# Antibody variants against a MerR family regulator

The surface this antibody covers is a mostly helical patch on a MerR family transcriptional regulator from Lactobacillaceae. Aromatic and aliphatic side chains lie among arginines and glutamates, with neighboring loops completing the site. All structures and binding effects described here come from computation, and none has been measured.

Target sequence: MMNIAQVSEKFDITKETLRYWERSGLLPTIPRNESGYRDYGEYELNWIFFIQAMRKAGVSIEALVEFVELYRLKTDTRAAQKQLLVEQRDKLEQQKREIEKTLNYLNYKLDNFENHVLNYEIEKLHYKIDKKDQ

Starting antibody Fv: VH: EVQLVQSGAEVKKPGASVKVSCKASGYTFTDYAIHWVRQAPGQGLEWIGGILPLFGLTIYRRKFQGRVTMTADTSTSTVYMELSSLRSEDTAVYYCAREDEDALRYWGQGTLVTVSS VL: DVQVTQSPSSLSASVGDRVTITCRSSQSFTDGDGYSYFSWYLHKPGKAPQLLIYETSKRASGVPDRFSGSGSGTDFTLTISSLQPEDFATYYCMQLGYRTNTFGQGTKVEIK

Computed backbone of the complex, before any changes:
Amino acid sequence: MMNIAQVSEKFDITKETLRYWERSGLLPTIPRNESGYRDYGEYELNWIFFIQAMRKAGVSIEALVEFVELYRLKTDTRAAQKQLLVEQRDKLEQQKREIEKTLNYLNYKLDNFENHVLNYEIEKLHYKIDKKDQ
Amino acid sequence: EVQLVQSGAEVKKPGASVKVSCKASGYTFTDYAIHWVRQAPGQGLEWIGGILPLFGLTIYRRKFQGRVTMTADTSTSTVYMELSSLRSEDTAVYYCAREDEDALRYWGQGTLVTVSS
Amino acid sequence: DVQVTQSPSSLSASVGDRVTITCRSSQSFTDGDGYSYFSWYLHKPGKAPQLLIYETSKRASGVPDRFSGSGSGTDFTLTISSLQPEDFATYYCMQLGYRTNTFGQGTKVEIK
Repeated sequence: MMNIAQVSEKFDITKETLRYWERSGLLPTIPRNESGYRDYGEYELNWIFFIQAMRKAGVSIEALVEFVELYRLKTDTRAAQKQLLVEQRDKLEQQKREIEKTLNYLNYKLDNFENHVLNYEIEKLHYKIDKKDQ
Repeated sequence: EVQLVQSGAEVKKPGASVKVSCKASGYTFTDYAIHWVRQAPGQGLEWIGGILPLFGLTIYRRKFQGRVTMTADTSTSTVYMELSSLRSEDTAVYYCAREDEDALRYWGQGTLVTVSS
Repeated sequence: DVQVTQSPSSLSASVGDRVTITCRSSQSFTDGDGYSYFSWYLHKPGKAPQLLIYETSKRASGVPDRFSGSGSGTDFTLTISSLQPEDFATYYCMQLGYRTNTFGQGTKVEIK
């Protein structure tokens, strides 16, 4: 269990941001201890990890707020929650495919870089005298 | 040292839009929410909404949902509030204010928006 | 729907008087998943509002000891123990809640 100052330090997120995330609906309501201070358990810490990971992956803040809202409803919203995650996964898979194409091209250029340089040196030098070096 | 400097007065016709800016300085811009509050002539203060520049996370008062858009530009440390479909009752002084410890601690100087035909 | 009712809407007082202003929420903003705090502001014509009290009872930096805040549930109070010439202004409470913030309608404190 962690207090807001410890969470702020652990995640490098200001206390003001953590409070605003809670009030805006981006975080679930954080339980309070007997003294009335916020008391972050593993569940709340996992939510913070989830938000940071999804934002790093490019998921919109609006989609994240909607996901949290669906999670708070007492009715069964699992189908809607799943659809939101599927849409975000599909976007990420498309991005992954584009990155992989670029990586493959770069790796091809790197794999052939020395052969290109080597051929150029051989052509420019006209190595013919000793042939024994071929 | 914290300063919020707002754009100048605006005169608009009914049905138009207005975009008011609030330039922040003296603190880490992305770490604190900026709220917008207005006061119409003879009226009290009215909260419109807020934005946390980190990720552009907004909350709008329900009355303004659909007419207000708040954005933040981290490169210029500036928050914008745009109010559309203006009516005469939108005539007011509009303030930006920075949230700190769940209160509006620092305030801009105010921007008069007048809506008249 | 949700309102914060501030009382009285105006009052006349003399320097040195004790002044009490109350705010009451028409519905509790603490219901469900949120928490709710009241903050208090002083507003003079031609100037931006000034924070006096945050988190129900904490004085903002530079605010004199004569200002105090208290309350719980739906009922909140600002007290000025001994009114000074610079305290004649309009006072507002603001309730911070889950996804909404609401100002009271204001209390104008005038010279008697």

HC and LC mark the antibody's heavy and light chains, and residues without either label belong to the target. Numbering is sequential along each chain. Every design is built on and compared with the incumbent, the best so far.

Design 1. HC E99K + LC L96D is predicted to be deleterious. In the starting antibody, HC E99 in CDR-H3 forms a salt bridge with R23, which LC L96 in CDR-L3 only grazes. The variant yields no reliable pose. A lysine facing that arginine is a plausible cause, though the two swaps cannot be separated.

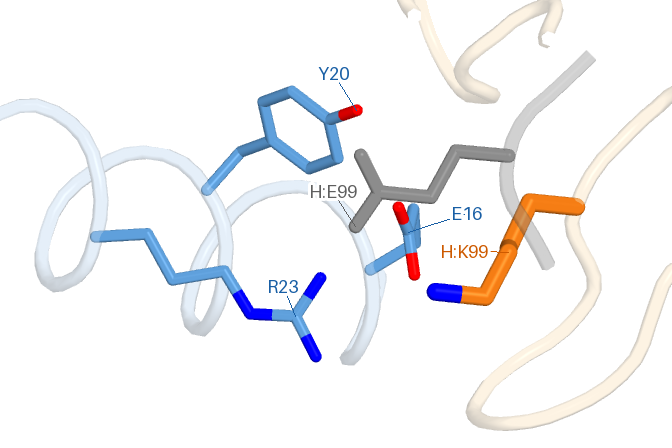
HC E99K beside E16, Y20 and R23, with the old side chain in gray, the new one in orange and target residues in blue. Each close-up shows one of several predicted models, with close polar atoms joined by dashes; a bond that most other predictions lack is treated as absent in the text.

Design 2. LC R99S underperforms in silico. The CDR-L3 arginine hydrogen-bonds to the backbones of R23 and S24, rests against S24 and forms a salt bridge with E69. The serine variant cannot be placed with confidence, perhaps because so short a side chain covers too little of this surface.

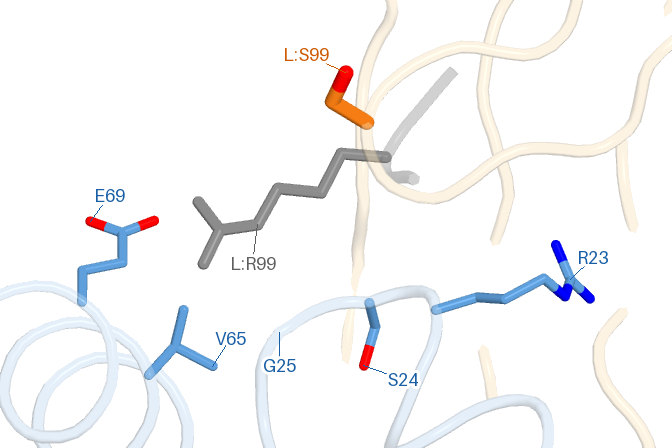
LC R99S laid onto the earlier pose, with R23, S24, G25, V65 and E69.

Design 3. Together, LC Y35D + LC R99H are expected to reduce affinity. LC Y35 in CDR-L1 lies against R23 and R38, and the pair removes both its ring and the long CDR-L3 arginine. Aspartate could in principle attract those target arginines, but no dependable pose emerges to show what either replacement does.

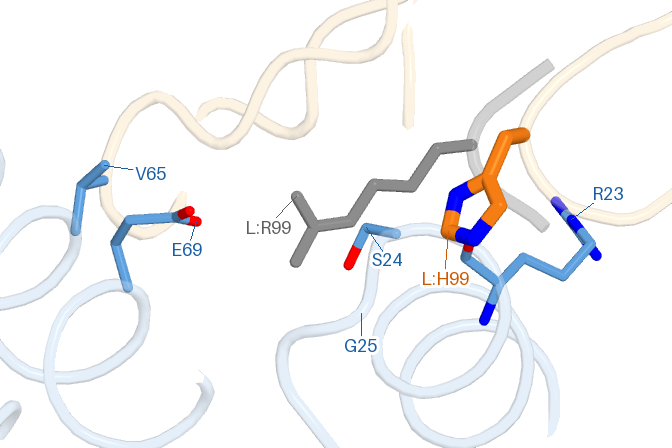
LC R99H with R23, S24, G25, V65 and E69.

Design 4. HC Y32F + HC I59L is predicted to be neutral, so the start remains the incumbent. HC F32 in CDR-H1 meets E16 as tyrosine does, suggesting that the hydroxyl is dispensable. In CDR-H2, HC L59 keeps S24 but loses Y20, while LC R99 stops packing against E69, with no evident net cost.

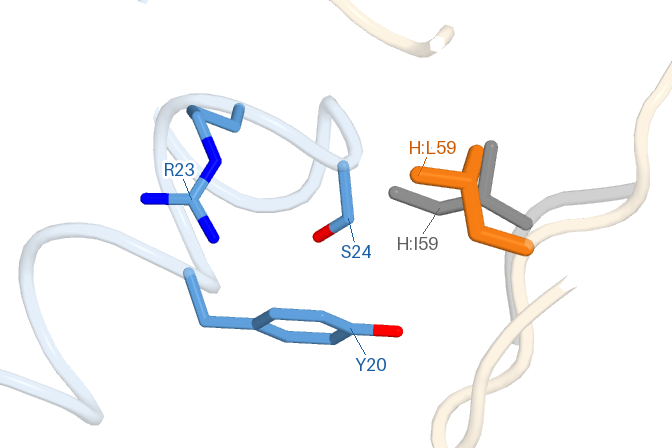
HC I59L near Y20, R23 and S24.

Design 5. For HC L52W, the predicted effect is deleterious. This CDR-H2 leucine sits against Y20, and the tryptophan variant has no trustworthy pose. The bulky indole may not fit beside the target's ring.

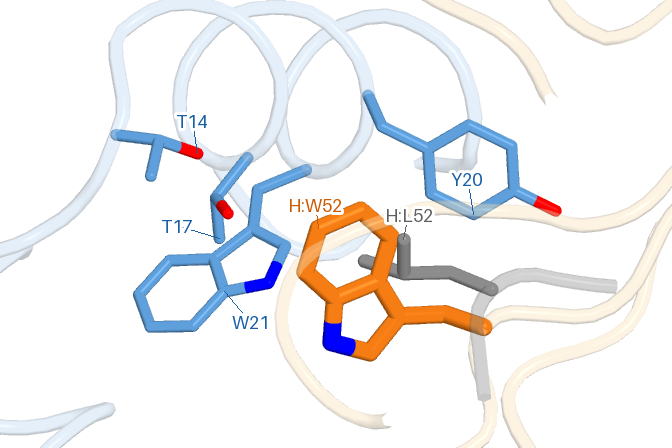
HC L52W with T14, T17, Y20 and W21.

Design 6. HC F55D is expected to enhance affinity and becomes the incumbent. The CDR-H2 phenylalanine packs against W21, R55 and I61. Aspartate gives up R55, retains I61 and hydrogen-bonds to W21, whose indole NH may be better served by an acceptor than by another ring. Elsewhere, HC E101 gains a backbone hydrogen bond with E16 and LC Y35 reaches G36, although HC E99 now lies near the like-charged E16.

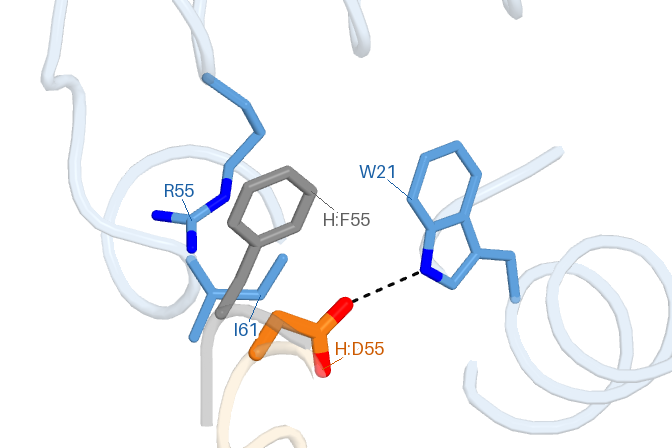
HC F55D beside W21, R55 and I61.

Design 7. HC D100Q + LC L96M outperforms the incumbent in silico, and both swaps carry forward. HC D100 in CDR-H3 holds a negative charge close to E16, whereas the uncharged glutamine merely brushes it. LC M96 packs against R23, as leucine does in design 6. Reduced repulsion is a reasonable explanation, but the flexible methionine may also contribute.

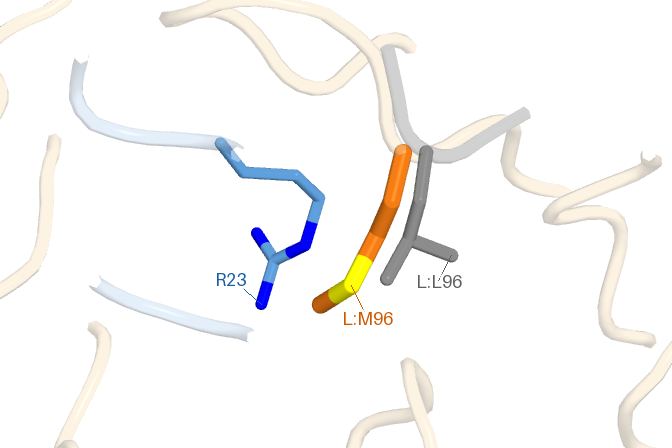
LC L96M next to R23.

Design 8. HC D31Q + LC Y98K is expected to leave affinity about the same and is not kept. Either residue at HC 31 in CDR-H1 contacts T14. In CDR-L3, LC Y98 lies against G25 and R72 and hydrogen-bonds to the latter. Lysine instead bonds to T29 while bringing positive charge near R72, so gains and losses may cancel.

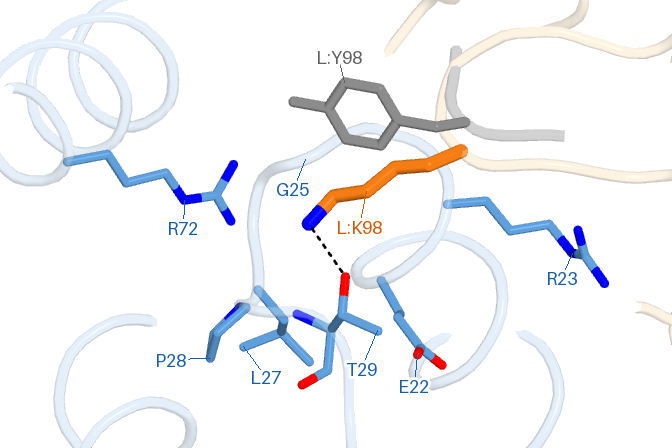
LC Y98K among E22, R23, G25, L27, P28, T29 and R72.

Design 9. HC L52N + LC R99D is predicted to be strongly deleterious. HC N52 still touches Y20, but offers the ring a polar amide in place of a hydrocarbon. LC D99 preserves the backbone-to-backbone bond with R23 while losing both the packing and the hydrogen bond at S24. Either change could account for the drop.

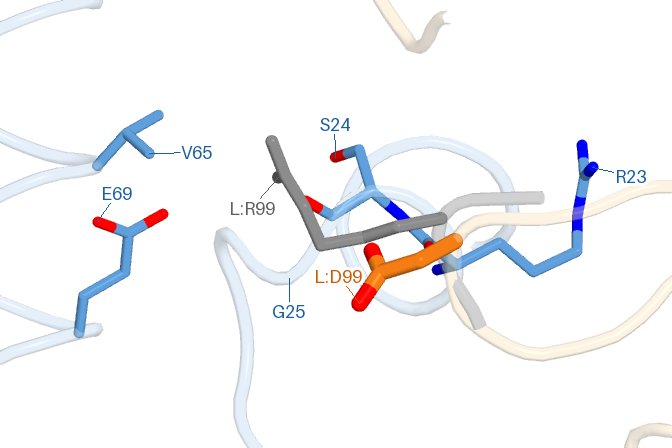
LC R99D with R23, S24, G25, V65 and E69.

Design 10. With HC D55V + LC M96Q, affinity is expected to fall sharply, and no credible pose emerges. Valine's side chain cannot reproduce the aspartate's hydrogen bond to W21, and glutamine puts a polar group where methionine leans on R23. How the cost divides between them is unknown.

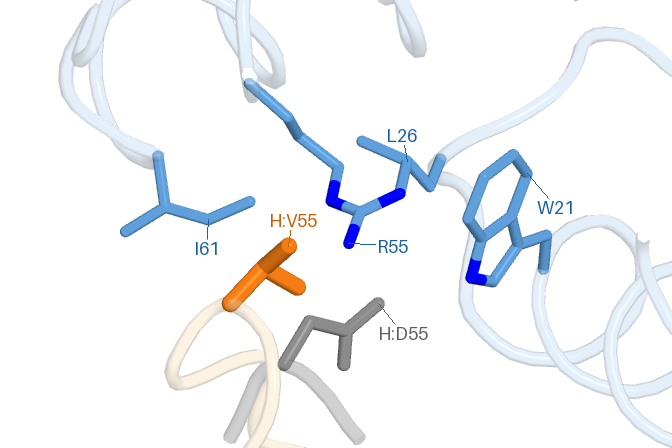
HC D55V near W21, L26, R55 and I61.

Design 11. HC E101D + HC D102E is predicted to be beneficial and takes over as the incumbent. In CDR-H3, the shorter HC D101 keeps the backbone bond with E16 and adds a salt bridge to R19, despite lying near E16's negative charge. The longer HC E102 moves its salt bridge from R23 to R38 and packs against R19. Net charge is unchanged, so the gain probably reflects where the carboxylates reach.

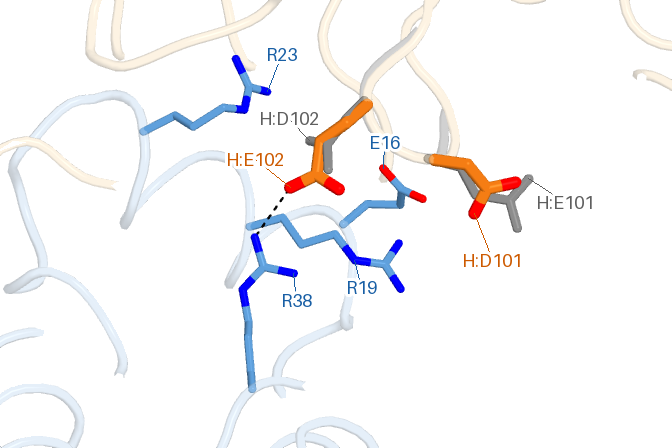
HC E101D + HC D102E with E16, R19, R23 and R38.

Design 12. LC D31S + LC N101V performs about level with the incumbent in silico and is set aside. Neither residue at LC 31 in CDR-L1 makes a lasting target contact, and valine in CDR-L3 loses only a faint touch on R23. The salt bridge from LC R99 to E69 also disappears, which suggests that it is not that arginine's main contribution.

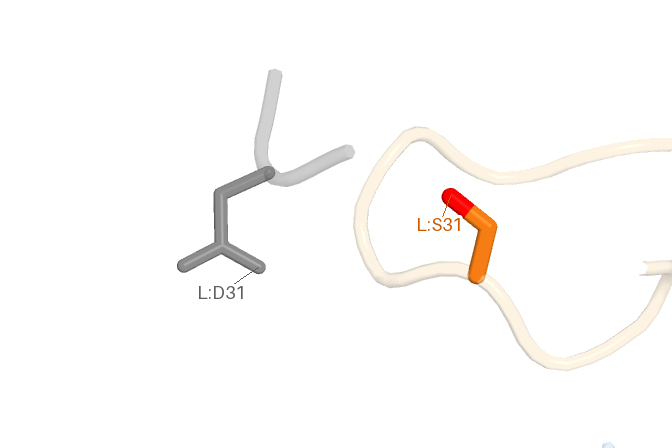
LC D31S, with the old binder laid onto the new pose and no target residue close enough to draw.

Design 13. The prediction for HC Q100E + LC G32S is neutral, and the incumbent stays. Glutamate skims E16 just as glutamine does, while the CDR-L1 serine loses a marginal contact with T29. Negative charge at HC 100 therefore seems tolerable, and any penalty from the earlier aspartate may depend on its placement.

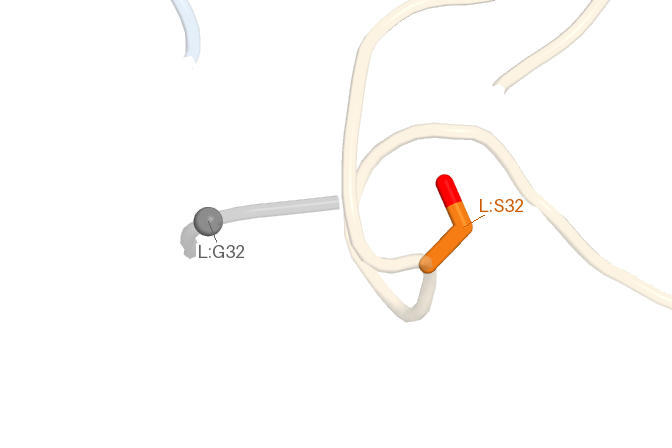
LC G32S, with the old binder superimposed on the new pose and no target residue near enough to show.

Design 14. HC L52I + LC Y98A underperforms by a wide margin in silico. Isoleucine maintains leucine's contacts with T17 and Y20, but alanine loses G25 and R72 and scarcely reaches R23. LC Y35 also loses R32, while LC Y37 gains a hydrogen bond to R38. The missing tyrosine looks the likelier cause, though neither swap is tested alone.

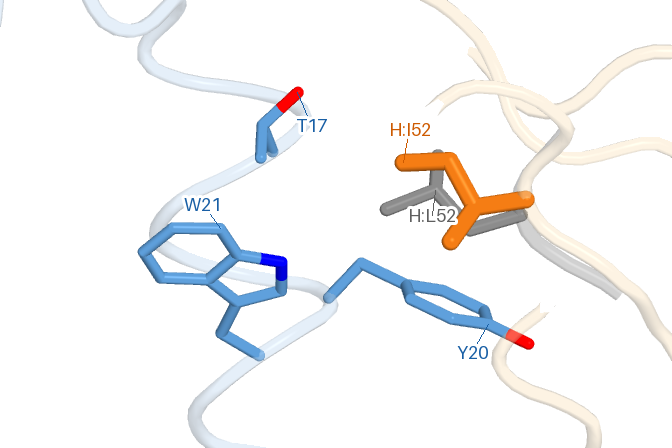
HC L52I beside T17, Y20 and W21.

The best overall is design 11, which far outperforms the start in silico, with a moderately confident predicted interface. It carries HC F55D + HC D100Q + HC E101D + HC D102E + LC L96M.

Final sequence: VH: EVQLVQSGAEVKKPGASVKVSCKASGYTFTDYAIHWVRQAPGQGLEWIGGILPLDGLTIYRRKFQGRVTMTADTSTSTVYMELSSLRSEDTAVYYCAREQDEALRYWGQGTLVTVSS VL: DVQVTQSPSSLSASVGDRVTITCRSSQSFTDGDGYSYFSWYLHKPGKAPQLLIYETSKRASGVPDRFSGSGSGTDFTLTISSLQPEDFATYYCMQMGYRTNTFGQGTKVEIK

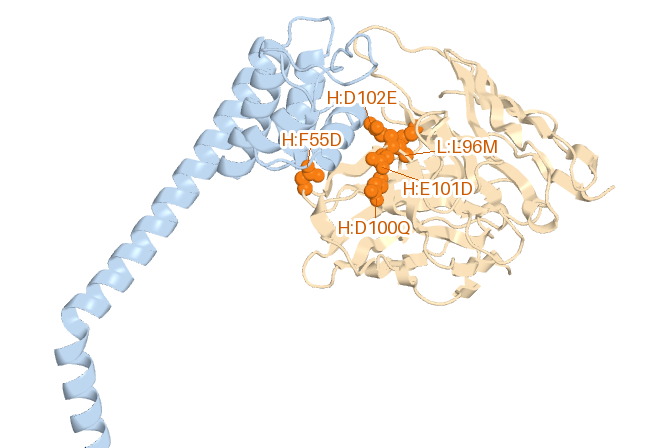
The whole final complex, with the target in pale blue, the binder in pale orange and side chains that differ from the start as orange spheres.

Against this target, the predictions favor aliphatic side chains around Y20, supplied by HC L52, HC L57 and HC I59, and a hydrogen-bond acceptor facing W21. HC D55 fills that role and is the only predicted gain traced to a single swap. They also favor CDR-H3 acids of the length needed to reach the target's arginines: HC E99 for R23, HC D101 for R19 and HC E102 for R38. On the light chain, the preferred arrangement has LC M96 against R23, LC R99 along S24 and LC Y98 against G25 and R72, where lysine also appears tolerable.

The clearest things to avoid are tryptophan at HC 52 and serine at LC 99. With less certainty, because the swaps come in pairs, the predictions also disfavor a positive charge at HC 99, valine at HC 55, polar residues at LC 96, alanine at LC 98 and histidine or aspartate at LC 99.